Biochemist: The target is a halobacterial output domain-containing protein from Haloarcula: MTPQPTVGEIVAITTIDSDPLLLVCHLHDDHVTGVLLADFPTELLRRLQASDPDTATRRQLAQALGRADDRMTFTVPHTDYALVERDSSRPNPFEGETD

The starting binder is a nanobody, numbered sequentially along its chain: QVQLQESGGGLVQAGGSLRLSCAASGSISSIVYGGWYRQAPGKQREFVAISIGEDNLYAGSVKGRFTISRDNAKNTVYLQMNSLEPEDTAVYYCNVKIDNTQYWGQGTQVTVSA

The predicted pose of the binder on its target:
């Protein structure tokens, strides 16, 4: 079972040359759909820059883009991408907690 | 017209460090995102690291050893590679997005000897 990303996270598609990066827009049982970073309009990428640590903004962007036509969205089986690691500047004080 | 100049590659022993640079020339706009990819002999090109906004994202195999950074005033993206291993041997390619266009560098060889 591959760990699943959340909507708004970025994954690397490992079955396509150059591991293109995908912003996850929807989660399904056996795949994700999303938009390639290379296809992002500059204005939306600028909003990512302005709100870089804010995954809520990334989630909102993913939801808006997930309604785009098929030319902007990719369907990727869970076996065909890898999670990427974020630069962590602080320890998570809630690691291991159950809430 | 934008062109990328990659530098900083070379031959290094395992455990060593290298710093790659990728300077965009001819651009009057800032880099929207910039990153590094690599291709080892007989393999597909793979993601290494990307700087987008305030996020720095890494492939799991390099996290903690490599650090991406950029200087928007110089339109330059950097990759600091520490604790290099022979498996890091590859041609490293810079990839940047400026306005609505992606650009790729020609690649710089990194060779890590045992």
């Amino acid at each position: 079972m591959t760990p699943q990303p959340t909507v708004g996270e970025i994954v690397a598609i490992t079955t396509i040359d150059s591991d293109p990066l995908l912003l996850v827009c929807h989660l399904h049982d056996d795949h994700v759909t999303g938009v390639l970073l290379a296809d992002f309009p500059t204005e939306l990428l600028r909003r990512l820059q302005a709100s870089d640590p804010d995954t809520a903004t990334r989630r909102q962007l993913a939801q808006a883009l997930g309604r785009a036509d098929d030319r902007m969205t990719f369907t990727v089986p869970h076996t065909d991408y890898a999670l990427v690691e974020r630069d962590s500047s602080r320890p998570n004080p809630f690691e291991g907690e159950t809430d | 017209q934008v062109q990328l100049q990659e530098s900083g590659g070379g031959l290094v022993q395992a455990g060593g460090s290298l710093r790659l640079s990728c300077a965009a020339s001819g651009s009057i706009s800032s880099i929207v995102y910039g990153g590094w990819y690599r291709q080892a002999p007989g393999k597909q090109r793979e993601f290494v690291a990307i700087s987008i906004g305030e996020d720095n994202l890494y492939a799991g195999s390099v996290k903690g050893r490599f650090t991406i950074s950029r200087d928007n005033a110089k339109n330059t993206v950097y990759l600091q590679m520490n604790s290099l291993e022979p498996e890091d041997t590859a041609v490293y390619y810079c990839n940047v997005k400026i306005d609505n266009t992606q650009y790729w560098g020609q690649g710089t060889q990194v060779t890590v000897s045992a």

Structural biologist: Every structure and binding outcome here is a computed prediction, and none has been measured in an assay.

Biochemist: Does the binder mutant V32L/Q102E attach better than the starting design?

Structural biologist: Yes, it is predicted to attach better, and becomes the reference. In CDR1, valine rests on target L45 and makes a backbone hydrogen bond to Q49; the longer leucine lies against both L45 and R46. In CDR3, residue 102 goes from packing on target A38 to grazing it. Leucine's reach may explain the gain, but the edits come together.

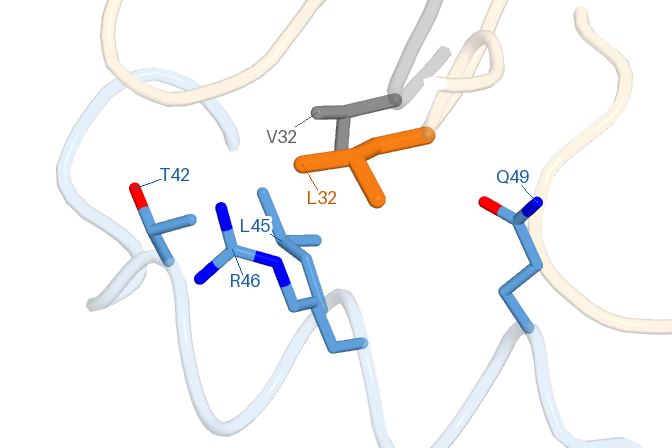
V32L beside target T42, L45, R46 and Q49, with the old side chain gray, the new one orange and target residues blue. Here and below, any dashes link polar atoms that lie close in one sampled model; the text counts only contacts that most of the models share.

Biochemist: How does the E54G mutant bind compared with the reference?

Structural biologist: About as tightly, by prediction, so the reference stays. This CDR2 glutamate has a salt bridge and a backbone hydrogen bond with target R90, while glycine has no steady contact. That pairing seems dispensable.

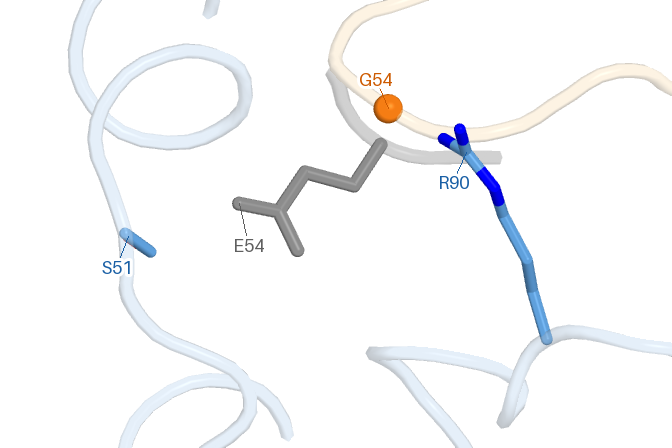
E54G near target S51 and R90.

Biochemist: Is the effect of L57Y on affinity positive, negative or null?

Structural biologist: Positive in the model, and this mutant becomes the reference. Both CDR2 side chains lie on target I10, V84 and R86, but a broad ring plausibly covers the hydrophobic pair and the arginine's stem better. Nearby, binder D55 settles against target S88 and R90, though it loses its salt bridge to R58.

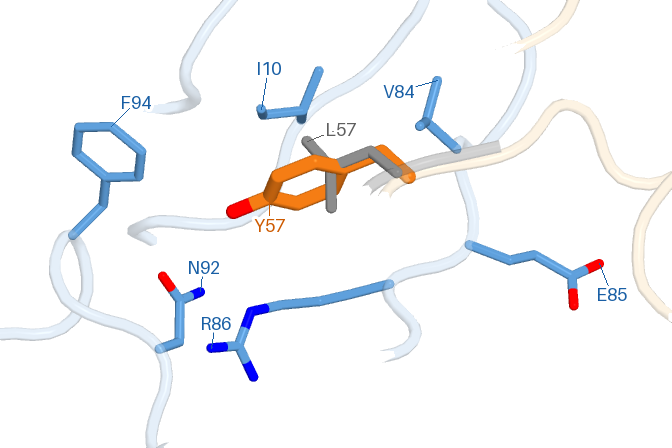
L57Y among target I10, V84, R86 and F94.

Biochemist: Does Y58N improve attachment?

Structural biologist: No, it is predicted to attach about as before. Asparagine gives up the tyrosine's packing on target D87 but keeps the backbone-to-backbone hydrogen bond with E85. The main chain appears to do the important work at this CDR2 position.

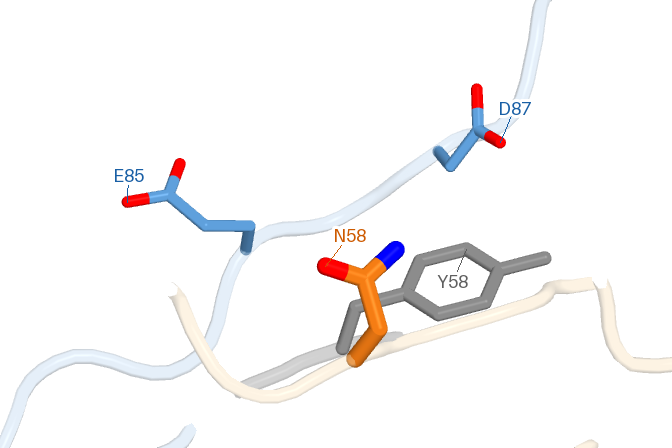
Y58N beside target E85 and D87.

Biochemist: How does the L32S/G53D mutant compare?

Structural biologist: Its predicted binding is far weaker. Leucine in the reference covers target T42, L45 and R46 and bonds through its backbone to Q49; small, polar serine keeps only T42. In CDR2, aspartate presses on target Q49, which glycine only brushes. Lost hydrophobic cover, crowding or both could be responsible.

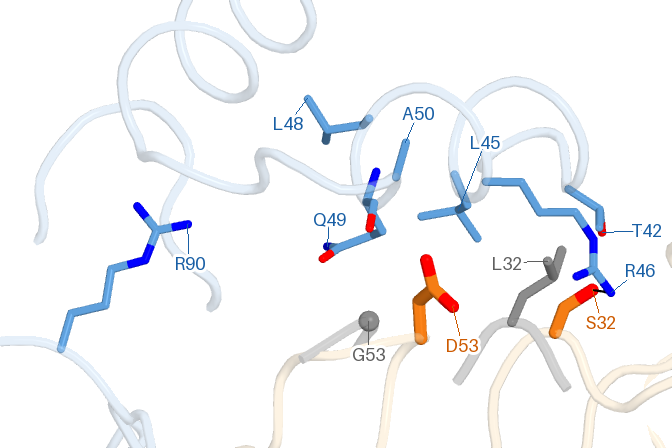
L32S/G53D near target T42, L45, R46 and Q49.

Biochemist: What is the effect of N56P on affinity?

Structural biologist: Null, as computed. Proline preserves this CDR2 residue's backbone hydrogen bond with target D87 and adds packing on D87 and S88. The backbone evidently tolerates the ring, but the added contact brings no clear benefit.

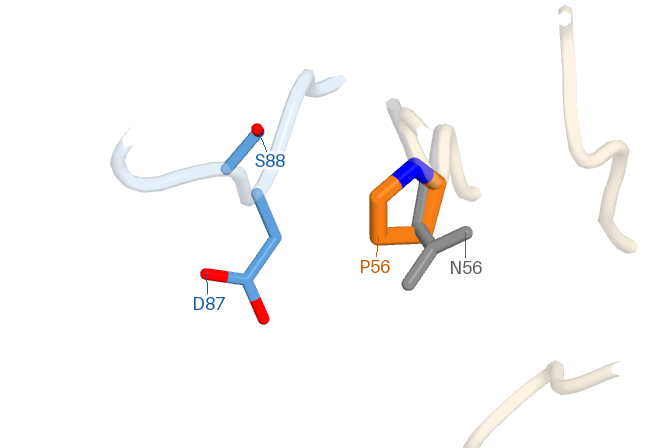
N56P beside target D87 and S88.

Biochemist: Does the binder attach better after L32Q?

Structural biologist: No, it is expected to attach less well. Glutamine only skims target L45 and Q49, without leucine's snug fit along that helix. Binder R70 also loses its hydrogen bond to target Q49, and binder D99 its salt bridge to R46. Since glutamine is long enough, the site probably wants a nonpolar side chain.

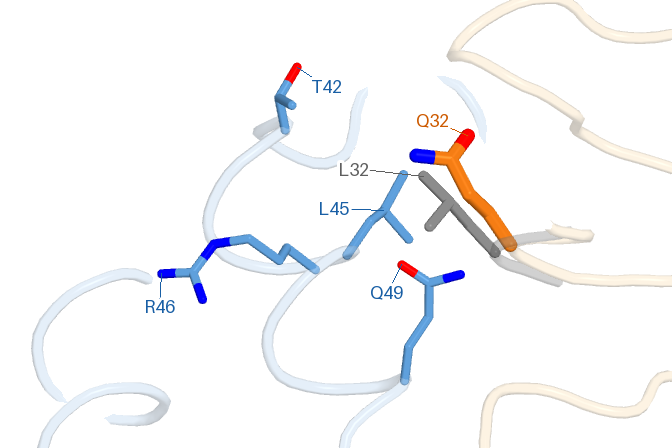
L32Q facing target T42, L45, R46 and Q49.

Biochemist: How does the L32V/I50R mutant bind?

Structural biologist: Far more weakly than the reference, the model says. Valine keeps leucine's target partners, and arginine in CDR2 still lies on target L21, as isoleucine does. The contacts explain little, though placing a charge against that leucine is plausibly costly. Shortening residue 32 may contribute too.

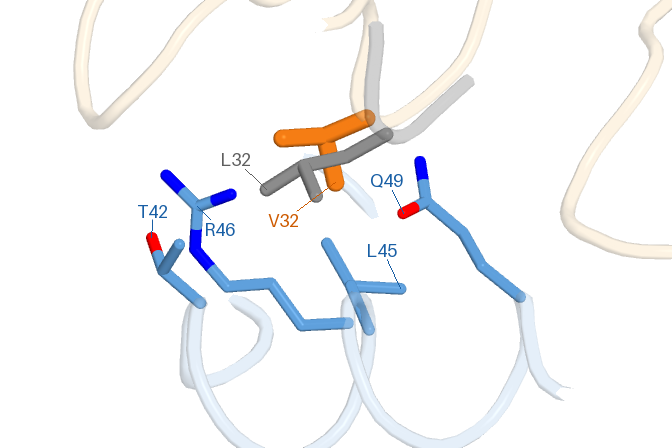
L32V against target T42, L45, R46 and Q49.

Biochemist: Is N100T positive, negative or null?

Structural biologist: Null in the prediction. The CDR3 asparagine hydrogen-bonds to target T42, whereas threonine hardly reaches it. That bond seems worth little, perhaps because water can substitute for it.

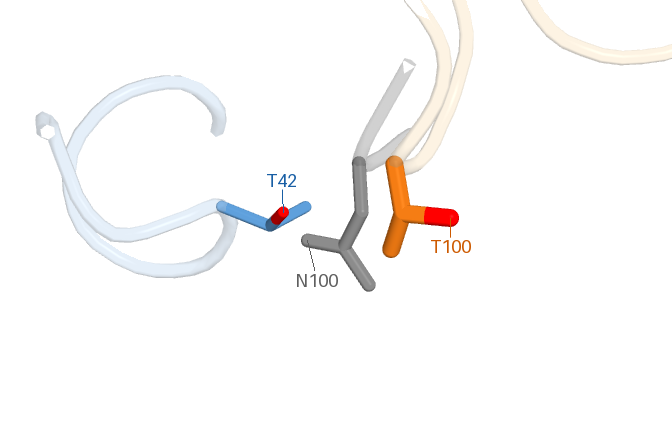
N100T near target T42.

Biochemist: Does E54F/Y57L make the binder attach better?

Structural biologist: No, the model has it attaching less well. Glutamate 54 only brushes target S88 and R90 in the reference, while phenylalanine rests on P53, R90 and P93. Leucine 57 keeps the tyrosine's partners, but binder D55 loses hold of target S88. Undoing the earlier tyrosine gain is the likely cause, and the new phenylalanine contacts do not make up for it.

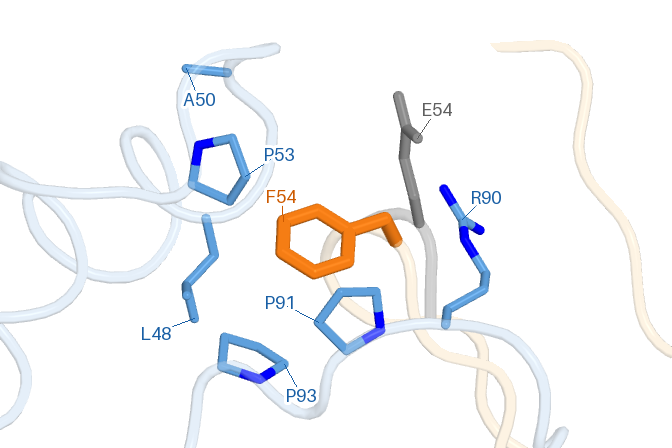
E54F near target P53, R90 and P93.

Biochemist: How does G53D/D99N compare with the reference?

Structural biologist: It is predicted to bind more weakly. Aspartate 53 again pushes against target Q49, and binder R70 loses its hydrogen bond to that residue. In CDR3, neutral asparagine gives up D99's salt bridge with target R46. Both mutants carrying G53D fare worse, which makes it suspect, but it never appears alone.

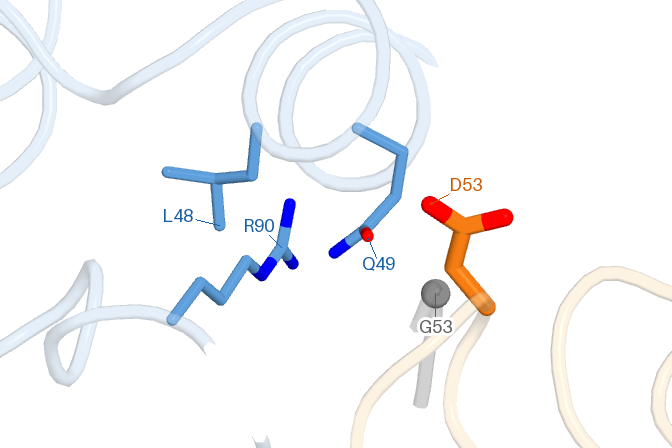
G53D beside target L48, Q49 and R90.

Biochemist: What effect does E102Y have on affinity?

Structural biologist: The predicted effect is null. Tyrosine, like glutamate, only grazes target A38. This position seems too peripheral for either a charge or a ring to matter.

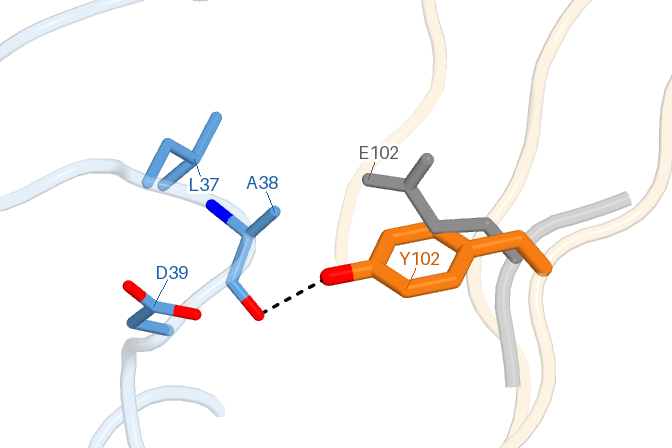
E102Y near target L37, A38 and D39.

Biochemist: Is attachment better with I50H?

Structural biologist: No, it is modelled as weaker. Histidine still touches target L21, but its polar ring probably suits a leucine less well than isoleucine does, consistent with the arginine mutant. Contacts shift elsewhere too: binder I52 gains target L45 and L48, while binder Y33 leaves L37 and framework Q44 and R45 let go of target D17.

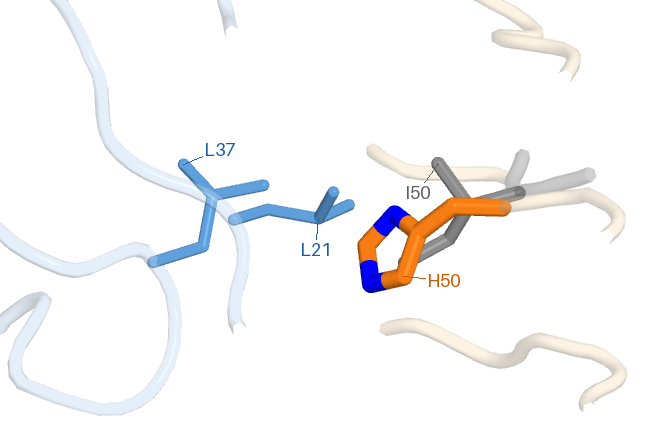
I50H beside target L21 and L37.

Biochemist: How does the I31L mutant bind?

Structural biologist: Much as the reference does, by prediction. Either side chain at this CDR1 position makes only glancing contact with target Q49, so moving the branch point has little to act on.

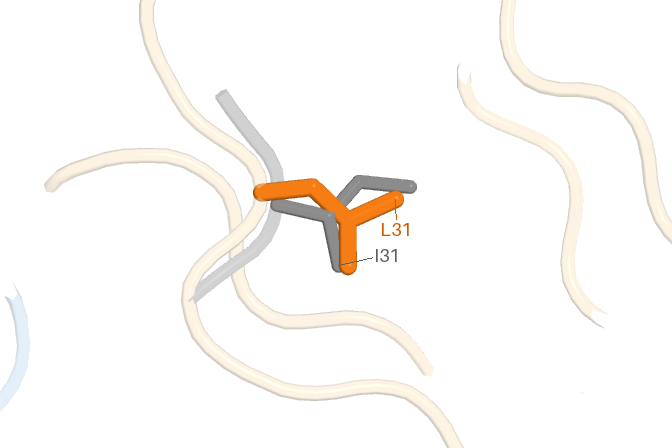
I31L, with no target residue close enough to be drawn.

Biochemist: Is I31M/E102Q positive, negative or null?

Structural biologist: Null, as modelled. Methionine stays at the fringe of target Q49, and glutamine at the fringe of A38, like the residues they replace. Since restoring the starting Q102 has no evident cost here, V32L looks the likelier source of the first mutant's gain.

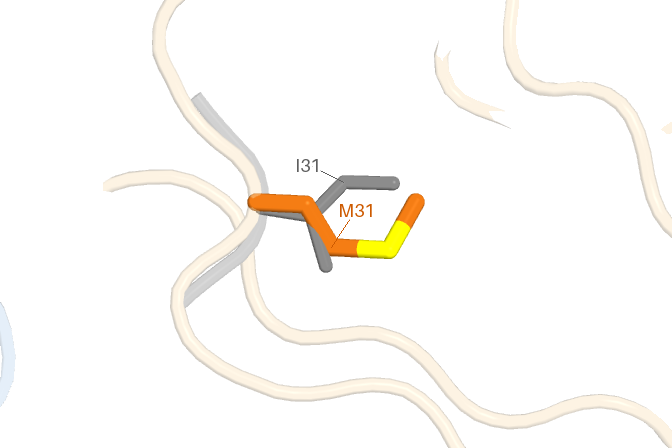
I31M, with no target residue near enough to show.

Biochemist: Does the binder attach better with Y33F/I52L?

Structural biologist: No, about as before in the prediction. Phenylalanine in CDR1 covers target L37 and L45 just as tyrosine does, suggesting that the hydroxyl is unnecessary. Leucine in CDR2 keeps isoleucine's contact with target L37 and adds L48. This hydrophobic patch appears to accept similar nonpolar shapes.

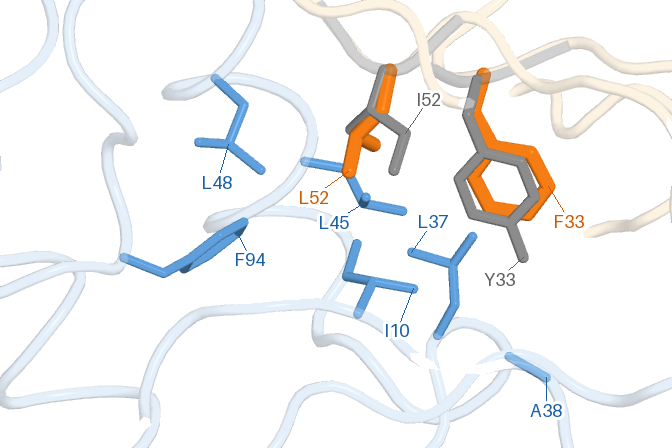
Y33F/I52L against target L37, L45 and L48.

Biochemist: How does the E54D/Y57K mutant compare?

Structural biologist: It is predicted to bind far more weakly. Aspartate 54, like glutamate, only brushes target R90. Of the tyrosine's partners, lysine 57 retains packing on target V84 alone, and it brings a positive charge close to R86. Because residue 54 tolerates even glycine, repulsion and lost cover at 57 are the likelier explanation.

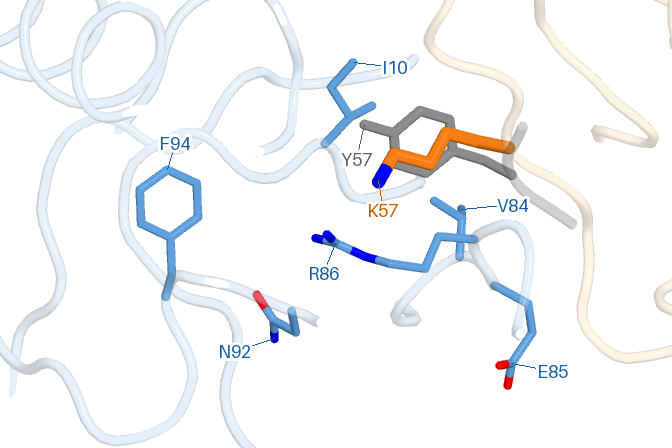
Y57K among target I10, V84 and R86.

Biochemist: What is the effect of Y57H/Y58N?

Structural biologist: Strongly negative, as computed. The binder shifts to a different pose, with histidine 57 away from target I10, V84 and R86 and skimming Q60 and L61 instead. Residue 58 loses its backbone bond to target E85 and has no steady contact. Y58N alone is neutral, which points to the smaller, more polar ring at 57, or to the combination.

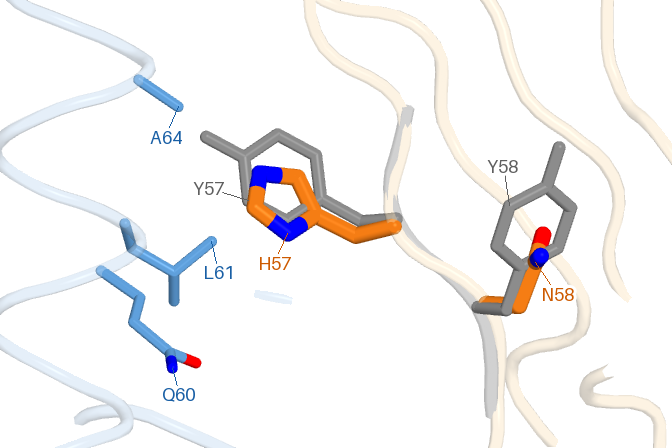
Y57H/Y58N near target Q60, L61 and A64, with the old binder laid onto the new pose.

Biochemist: Does Y57N/Y58S attach better than the reference?

Structural biologist: No, it is predicted to attach far less well. The model cannot place this mutant reliably, so its contacts are unknown. Small polar side chains replace the rings lying on target I10, V84, R86 and D87, which plausibly leaves CDR2 without an anchor, though the edits cannot be separated.

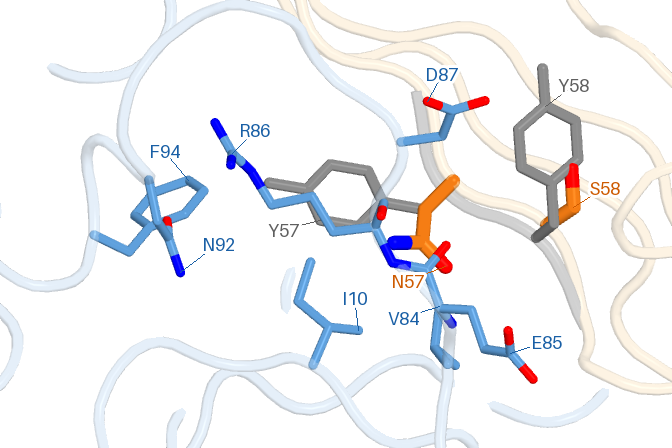
Y57N/Y58S laid onto the earlier design's pose, near target I10, V84, R86 and D87.

Biochemist: Which design is best overall?

Structural biologist: The reference carrying V32L/L57Y/Q102E, which has a confidently modelled interface and far better predicted binding than the start: QVQLQESGGGLVQAGGSLRLSCAASGSISSILYGGWYRQAPGKQREFVAISIGEDNYYAGSVKGRFTISRDNAKNTVYLQMNSLEPEDTAVYYCNVKIDNTEYWGQGTQVTVSA

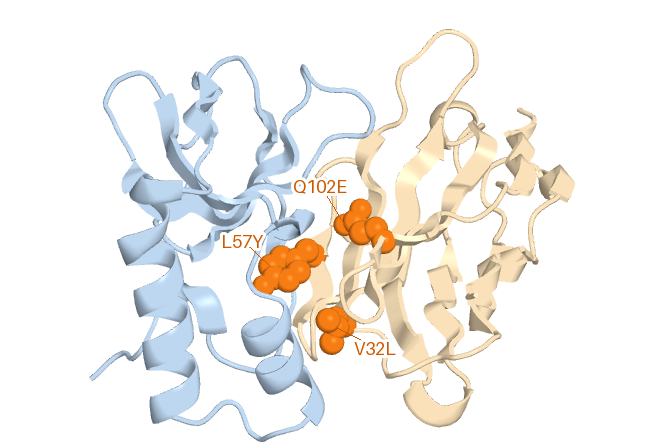
The whole final complex, with the target pale blue, the binder pale orange and the side chains that differ from the start as orange spheres.

Biochemist: What does this target want from a binder?

Structural biologist: The predictions favor nonpolar cover in several places. Binder position 57 is best served by a large aromatic, tyrosine among those tried, over target I10, V84 and R86. Position 32 favors leucine along target T42, L45 and R46. Position 50 prefers isoleucine against target L21, while 33 and 52 take an aromatic and a branched aliphatic side chain around target L37.

Backbone hydrogen bonds from binder 56 and 58 align CDR2 with target D87 and E85, and each position accepts another side chain. Binder D55 pairs with target R86 and R90, and framework R45 and F47 hold the target's D17 to D19 loop, although no edit tests these directly. Binder positions 31, 54, 100 and 102 tolerate change without a predicted gain.

The predictions argue against polar replacements at binder 32 and 50, and against small polar or positive residues at 57. Less certainly, they favor keeping glycine at 53 and the D99 salt bridge to target R46.